User: What surface does this minibinder cover on pantothenate synthetase from Maricaulis maris?

Target: MITQQIPHATTISALRTRVRSWREDRLSVGFVPTMGALHDGHVSLVRLAKAQCDRVVASVFVNPKQFAPGEDLDAYPRTLIDDAEKLTDAKCDLIYLPTPEAMYPDGYSAGVTLKGPALGLESAIRPHFFDGVATVVTKLFNQVRPDMAFFGEKDYQQLLVIRQLVKDLDFPINVLAGETGRDRDGLALSSRNAYLDSDQRTRAGQLNLILKAFAAALSGGASTSDATATALAAASDAFDAVDYVEARCAATLAELGDGPIDRPVRVLAAVRLGSTRLIDNMAANPPA

Starting binder: GLLSFFNFKEFRREPTEETKKYFKEQMERLKSMFKEIEELGENKDPELHKEHEDLSDKILYMIRRYGFSEYLGDVLYLAVNARTLQ

Computed backbone of the complex, before any changes:
Amino acid sequence: MITQQIPHATTISALRTRVRSWREDRLSVGFVPTMGALHDGHVSLVRLAKAQCDRVVASVFVNPKQFAPGEDLDAYPRTLIDDAEKLTDAKCDLIYLPTPEAMYPDGYSAGVTLKGPALGLESAIRPHFFDGVATVVTKLFNQVRPDMAFFGEKDYQQLLVIRQLVKDLDFPINVLAGETGRDRDGLALSSRNAYLDSDQRTRAGQLNLILKAFAAALSGGASTSDATATALAAASDAFDAVDYVEARCAATLAELGDGPIDRPVRVLAAVRLGSTRLIDNMAANPPA
Amino acid sequence: GLLSFFNFKEFRREPTEETKKYFKEQMERLKSMFKEIEELGENKDPELHKEHEDLSDKILYMIRRYGFSEYLGDVLYLAVNARTLQ
């Protein structure tokens, strides 16, 4: 007889009851927010959380507030079973599955906006994206109330937006970063990689090489304008379109002045191969 | 289109008593199919696994559309464990 369930919660009350029980036992709580369609990068975040915390909650919620028109996932039920399997394999302690109505009921009118690290880059292409992220993450942090939350470095701008959010709103939450998972040629892992045909997949590997060369040029003393122009030219040659290729302050994503770098920098790019958009980033540090 | 997908009120439906009965029947069918999968052991039946997966997807769609959220854990357990036995 099947009377067991995969540990899950679909309401704030059920979630809080489970988390409260753990806290009464003095167990630490880690949180991995996701939008589903999990890949090895997400699974690695859950495993990192399990190594750092006594109990781990992963959420699966497709946030309508951060999507532009024309962005949708039609295969949600099948994706959810796949996601539940991966989370179970990773030893996730609770799967949080809020309904859209639980998150955004009729009359919902509050929101969170950010500036600073939310400006530019992804916002130039998706102008309301980080306000949606800020709002949903604020809600999820208030619902779960974890000790630690885990986000991947692949979405570096998002990581810094979340860190700024935690700082500015005084969340008692430690935000940890998971290293970007990469294929053999350095391509950052992404569920979107499955859409690349054979030729596109070979070309996709150039993104990592271009960013490595960009970072190396900056660390070697090249001016930001010269290194950026070279990286942009290489990306324009290798890809169908370039949304951006930039170097930004690693801590804030502030724009840099021209000249050699004198502080930790993040080099970032977003490019397209057909209808598939690829993003990546890496560190560039000034000479010691 | 995509914006209509995010219109949560218009997607969710109140179930009729007939819909509630049908849903419970599909849940019992899913549990029965899982038990049959377990009993087959090494004598695997790909058609039965396909039917179980298709029914799991249908039930998850009904949960999303009609609410039946108290069954979500059961469906996920049965679906994930059926895959493990494949």
């Amino acid at each position: 007889m099947i009377t067991q369930q995969i540990p899950h919660a679909t309401t704030i009350s059920a979630l809080r009851t489970r988390v409260r029980s753990w806290r009464e036992d003095r167990l630490s709580v880690g949180f991995v927010p996701t939008m589903g369609a999990l890949h090895d990068g997400h699974v690695s975040l859950v495993r990192l959380a399990k190594a750092q915390c006594d109990r781990v909650v992963a959420s699966v919620f497709v946030n309508p507030k951060q999507f532009a028109p024309g962005e949708d996932l039609d295969a949600y039920p099948r994706t959810l079973i796949d996601d539940a399997e991966k989370l179970t394999d990773a030893k996730c302690d609770l799967i949080y599955l809020p309904t859209p109505e639980a998150m955004y009921p009729d009359g919902y009118s509050a929101g969170v906006t950010l500036k600073g690290p939310a400006l530019g880059l992804e916002s130039a292409i998706r102008p309301h994206f980080f306000d949606g992220v800020a709002t949903v993450v604020t809600k999820l942090f208030n619902q779960v109330r974890p000790d630690m939350a885990f986000f991947g470095e692949k979405d570096y701008q998002q990581l810094l937006v979340i860190r700024q959010l935690v700082k500015d709103l005084d969340f008692p939450i430690n935000v940890l970063a998971g290293e970007t998972g990469r294929d053999r040629d350095g391509l950052a892992l992404s569920s979107r990689n499955a859409y690349l045909d054979s030729d596109q997949r070979t070309r996709a590997g150039q993104l990592n090489l271009i960013l490595k060369a960009f970072a190396a040029a900056l660390s070697g003393g090249a001016s930001t304008s010269d290194a950026t122009a070279t990286a942009l030219a290489a990306a324009s040659d290798a890809f169908d379109a370039v949304d951006y290729v930039e170097a930004r302050c690693a801590a804030t994503l502030a724009e840099l002045g021209d000249g050699p770098i004198d502080r930790p920098v993040r080099v970032l790019a977003a490019v397209r191969l057909g209808s598939t958009r690829l993003i990546d980033n890496m560190a560039a540090n000034p000479p010691a | 289109g995509l914006l209509s997908f995010f219109n949560f009120k218009e997607f969710r439906r109140e179930p009729t008593e007939e819909t509630k009965k049908y849903f419970k029947e599909q849940m019992e069918r899913l549990k029965s199919m899982f038990k049959e999968i377990e009993e087959l052991g090494e004598n695997k039946d790909p058609e039965l696994h396909k039917e179980h997966e298709d029914l799991s997807d249908k039930i998850l769609y009904m949960i999303r559309r009609y609410g039946f959220s108290e069954y979500l854990g059961d469906v996920l357990y049965l679906a994930v464990n059926a895959r493990t036995l494949q």

Model: It covers the target's N-terminal stretch, a helix where nonpolar Ile81 and Ala84 sit beside acidic Asp82 and Glu85, and loops around Pro64, Arg78 and Pro100. All structures and rankings here are computed predictions, not measurements.

User: How does the binder fare with Gly73 to Ser?

Model: It ranks far lower than the start. This glycine, in helix 3, grazes the target's Gln5, Ile6 and His8, so there may be little room for a side chain. The variant cannot be placed reliably.

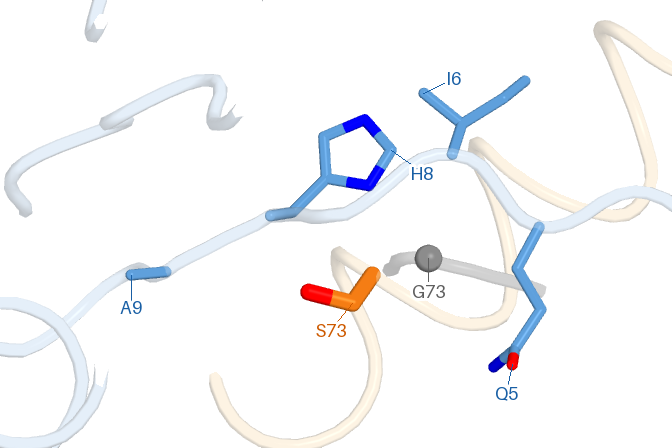
Gly73 to Ser beside target Gln5, Ile6 and His8, with the old residue gray, the new orange and the target's residues blue. The close-ups each come from a single predicted structure, whose polar contacts are dashed; the text counts only contacts that most of the models share.

User: What about Phe5 to Tyr with Gly73 to Asp?

Model: That also ranks far lower, with an uncertain binding position. The binder's loop residue Phe5 has no persistent contact, so crowding at 73 is the likelier cause, though the edits are not separated.

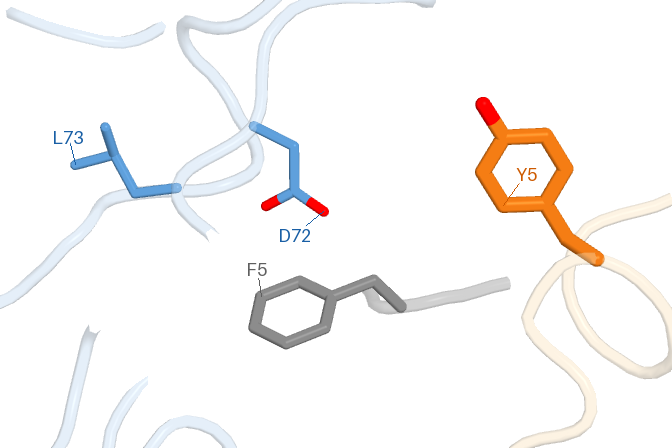
Phe5 to Tyr, overlaid on the earlier pose, near target Asp72 and Leu73.

User: And Leu2 to Phe with Phe8 to Trp?

Model: The rank is about the same, so the start remains the working design. In the binder's N-terminal loop, Phe2 brushes target Tyr104 and Gly132, where leucine had no steady partner. Trp8 lies against target Pro64 and Pro100, as phenylalanine did. The binder shifts, and its Ser4 meets target Lys65.

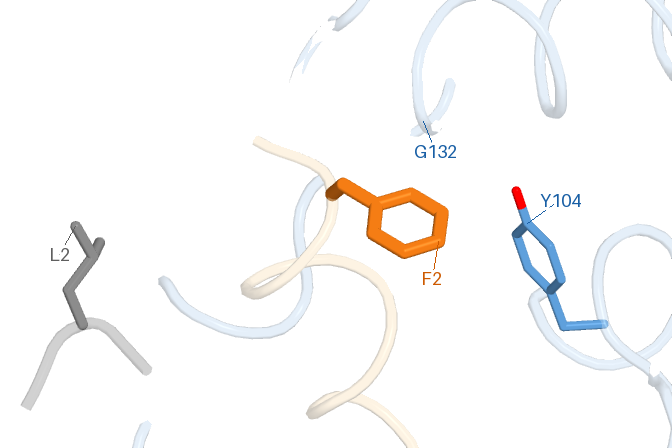
Leu2 to Phe near target Tyr104 and Gly132, with the old binder overlaid on the new pose.

User: Leu2 to Tyr with Val80 to Lys?

Model: This design ranks far lower and has no dependable placement. Val80, in helix 3, nestles against target Ile6, Ala84 and Glu85. A long, charged lysine probably fits that partly nonpolar site poorly, although the loop edit may contribute.

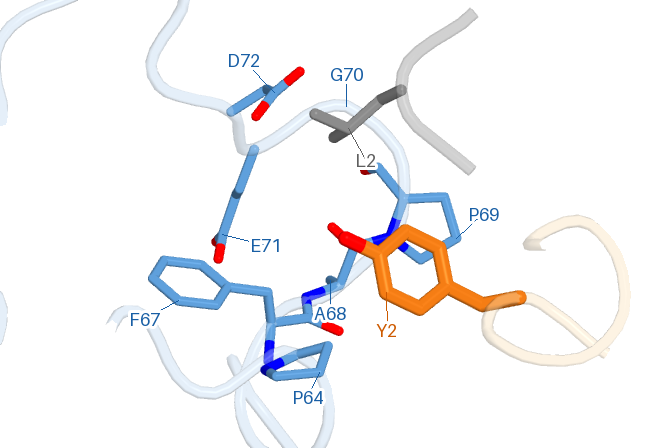
Leu2 to Tyr, overlaid on the earlier pose, near target Pro64 and Phe67 through Asp72.

User: What happens with Asp57 to Asn and Arg83 to Gln?

Model: Together they rank far lower. Asp57 in helix 2 pairs with target Arg78, while Arg83 in helix 3 rests on target Ile81 and forms salt bridges with Asp82 and Glu85. Neutral amides give up those charge pairs, which may be why no clear binding arrangement emerges.

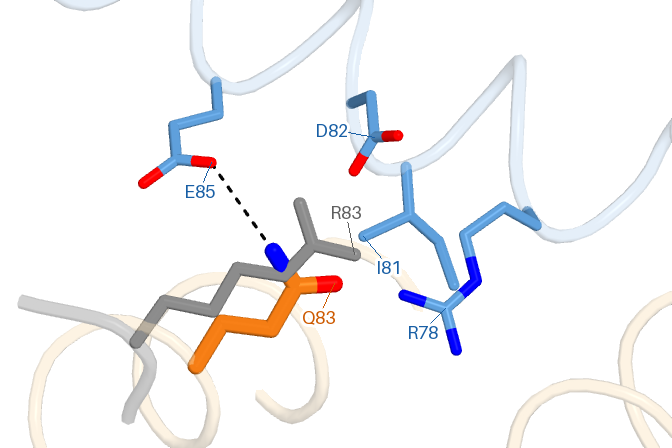
Arg83 to Gln among target Arg78, Ile81, Asp82 and Glu85.

User: And Phe8 to Trp alone?

Model: It ranks higher and becomes the working design. Phenylalanine lay on target Pro64 and Pro100; tryptophan covers Pro100, Glu101 and Tyr104, while the binder's Phe6 leaves Pro64. The larger ring seems to suit this proline and tyrosine patch. It sat differently alongside Leu2 to Phe, which may have masked the benefit.

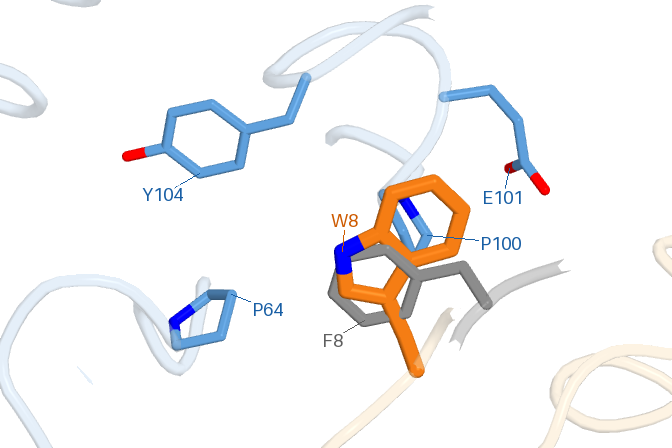
Phe8 to Trp with target Pro64, Pro100, Glu101 and Tyr104.

User: How about Glu38 to Asp with Leu76 to Lys?

Model: The pair ranks far lower, and its pose is unresolved. Glu38 in helix 1 only skims target Thr3, but Leu76 in helix 3 presses against target Leu80, Ile81 and Ala84. Burying a charge among those nonpolar residues is the more plausible problem.

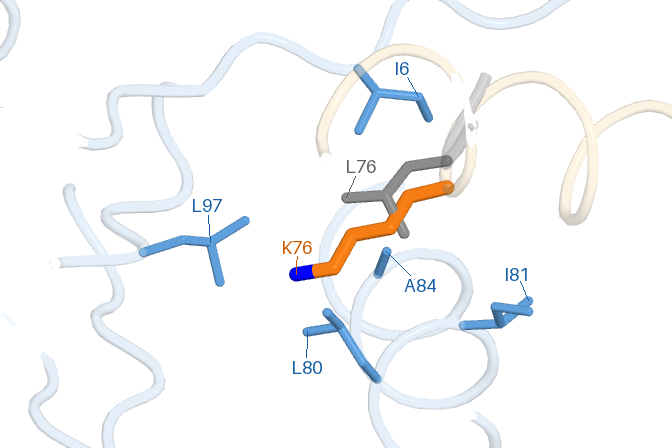
Leu76 to Lys, overlaid on the earlier pose, near target Leu80, Ile81 and Ala84.

User: Glu53 to Tyr?

Model: It ranks about level and is not kept. The helix 2 glutamate just reaches target Arg78, whereas tyrosine leans on Ile81. However, the binder's Asp57 loses its salt bridge to target Arg78 and its Leu60 leaves target Pro77, so gains and losses may cancel.

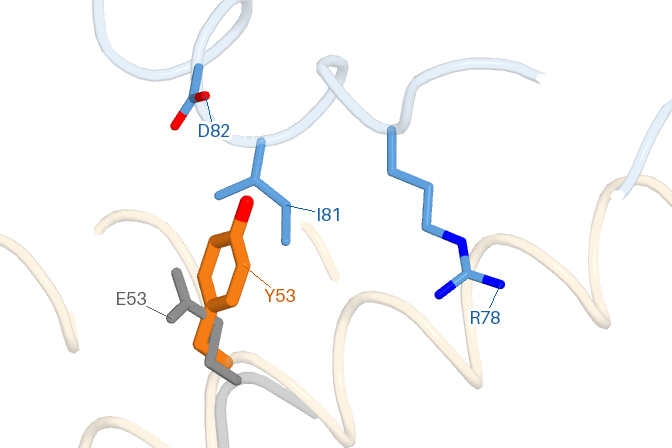
Glu53 to Tyr beside target Arg78, Ile81 and Asp82.

User: What do Leu3 to Met and Asp57 to Val do?

Model: The design ranks far higher, and both edits carry forward. Valine exchanges the salt bridge with target Arg78 for packing against Asp74, Pro77 and Arg78. In the loop, Leu3 grazed target Glu71, and Met3 has no lasting contact. The binder also shifts: its Leu2 reaches target Met35 and Val136, and its Tyr61 meets target Leu73 as its Phe6 leaves it. A compact nonpolar residue at 57 may let helix 2 seat better, but neither edit is isolated.

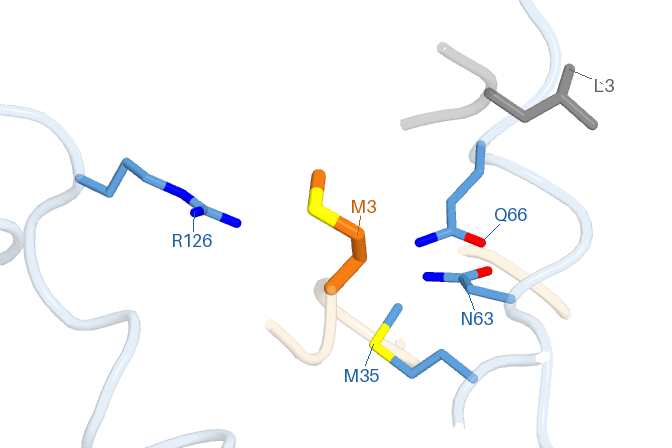
Leu3 to Met near target Met35, Asn63, Gln66 and Arg126, with the old binder overlaid on the new pose.

User: Asp54 to Gln with Leu85 to Tyr?

Model: The ranking hardly moves, so the working design stands. Gln54 in helix 2 gives up aspartate's salt bridge to target Arg78, and Tyr85 in helix 3 rests on target Met1 as leucine did. The binder's Leu2 trades target Met35 and Val136 for Gly132, with no evident net cost.

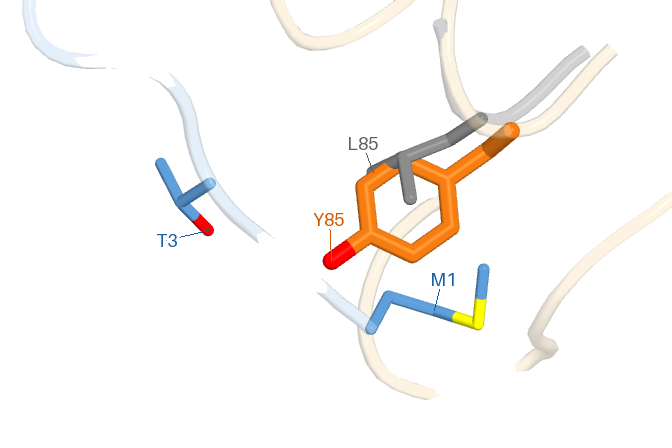
Leu85 to Tyr beside target Met1 and Thr3.

User: And Arg64 to Tyr with Ser69 to Tyr?

Model: This ranks higher and is the new working design. Arg64 in helix 2 lay against target Pro64 and Tyr76, hydrogen bonding to Tyr76 and the Val62 backbone. Tyrosine instead fits against target Val62, Phe67 and Leu80. In helix 3, Ser69 scarcely reached target Thr10 and Thr99, while Tyr69 covers Thr99 and Pro100. Both rings plausibly bury more nonpolar surface, though their shares are unknown.

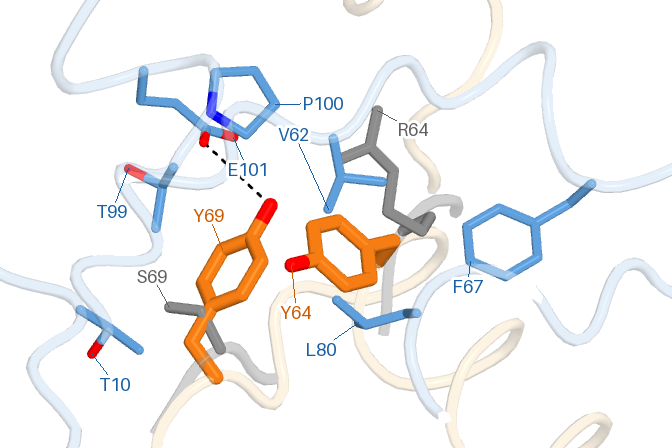
Arg64 to Tyr and Ser69 to Tyr with target Val62, Phe67, Leu80, Thr99 and Pro100.

User: What about Asp54 to Thr with Leu60 to Phe?

Model: It ranks much the same, and neither helix 2 edit stays. Aspartate paired with target Arg78 but sat near the like charge of Asp74; threonine hydrogen bonds to both. Phe60 adds target Leu80 to leucine's Ile81 contact, yet the binder's Tyr64 and Leu76 lose Leu80, suggesting that the ring merely displaces its neighbours.

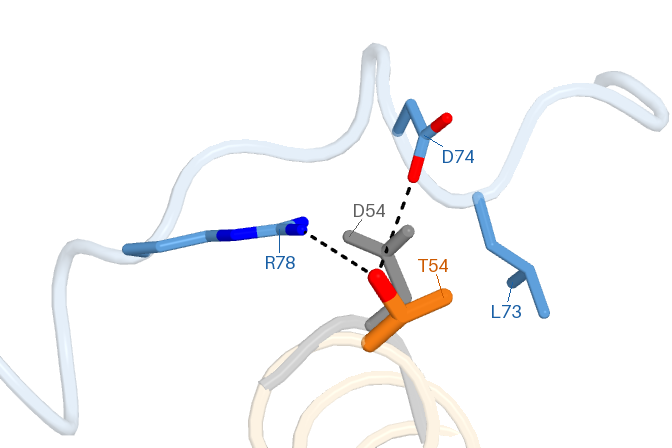
Asp54 to Thr beside target Leu73, Asp74 and Arg78.

User: Phe6 to Trp with Lys50 to Asn?

Model: There is no real change in rank, and the working design stays. In the loop, Trp6 meets the same target Asn63 and Pro64 as phenylalanine, so the extra bulk finds no new partner. Asn50 in helix 2 drops lysine's salt bridge to target Asp74, which appears dispensable here.

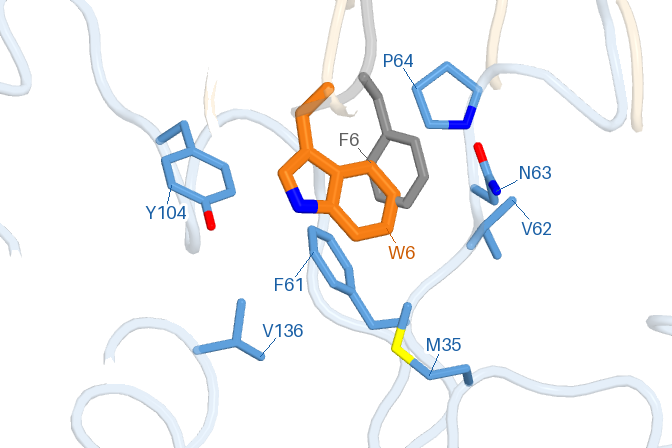
Phe6 to Trp near target Val62, Asn63 and Pro64.

User: How does Gly73 to Asn fare?

Model: It ranks lower and is set aside. Glycine only brushed target His8, while asparagine rests against it and forms a hydrogen bond. But the binder's Leu76 loses target Ala84, its Tyr77 loses a hydrogen bond to target Thr3, and its Phe11 leaves target Pro64. A side chain here probably wedges helix 3 outward, consistent with the serine and aspartate designs.

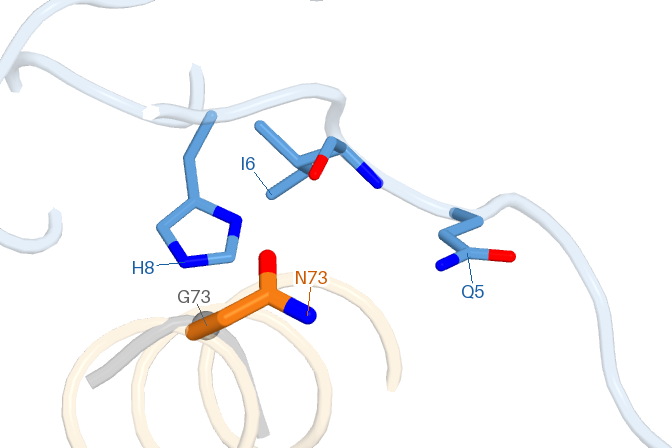
Gly73 to Asn beside target Gln5, Ile6 and His8.

User: Asp54 to Gln with Tyr61 to Phe?

Model: These helix 2 edits leave the rank about even and are not adopted. Gln54 hydrogen bonds to target Asp74, removing both the repulsion there and the attraction to Arg78, perhaps an even trade. Phe61 keeps tyrosine's contact with target Phe67 but loses Tyr76.

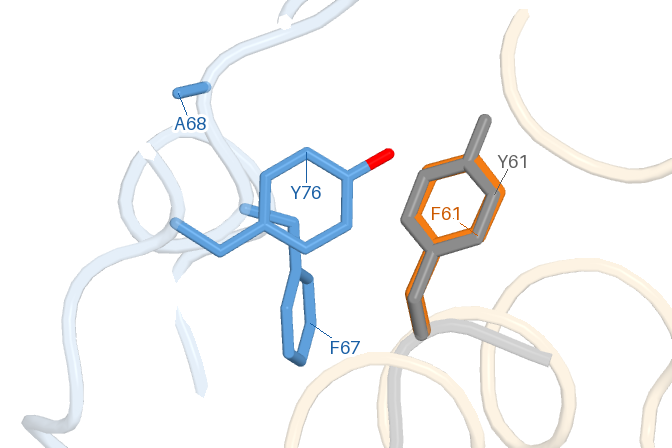
Tyr61 to Phe with target Phe67, Ala68 and Tyr76.

User: And Tyr77 to Thr?

Model: It ranks alongside the working design without replacing it. In helix 3, tyrosine lay along target Thr3, Gln4 and Ile6 and hydrogen bonded to Thr3. Threonine meets target Gln5 and bonds to the Ile6 backbone, which may compensate for the missing ring.

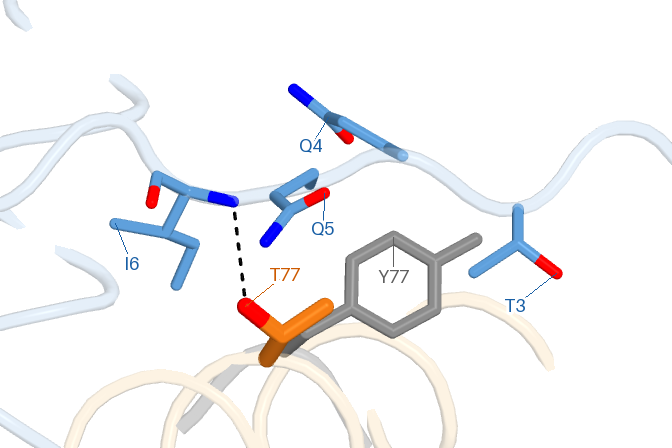
Tyr77 to Thr along target Thr3, Gln4, Gln5 and Ile6.

User: Which design ranks highest overall?

Model: The one combining Leu3 to Met, Phe8 to Trp, Asp57 to Val, Arg64 to Tyr and Ser69 to Tyr. It ranks far higher than the start, and its interface is predicted with confidence.

Sequence: GLMSFFNWKEFRREPTEETKKYFKEQMERLKSMFKEIEELGENKDPELHKEHEDLSVKILYMIYRYGFYEYLGDVLYLAVNARTLQ

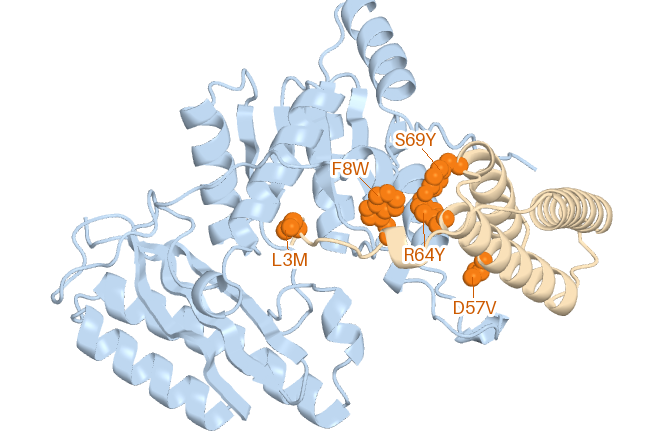
The final complex, with the target pale blue, the binder pale orange and side chains that differ from the start as orange spheres.

User: What does this target want from a binder?

Model: The predictions favor a nonpolar core, with binder Leu60, Leu76 and Val80 over target Leu80, Ile81 and Ala84, edged by a positive Arg83 facing target Asp82 and Glu85. They favor aromatic rings around it: binder Trp8 and Tyr69 at target Pro100, and binder Tyr64 at target Val62 and Phe67. A compact Val57 sits against target Arg78, and in the final design binder Met3 reaches target Val133 and Val136. Of the retained edits, only Trp8 has support on its own.

Binder positions 6, 50, 53, 54, 60, 61, 77 and 85 accept the substitutions tried, with no clear gain. The predictions favor keeping glycine at 73 and, judging from paired edits, avoiding lysine at 76 or 80 and the combination of neutral amides at 57 and 83.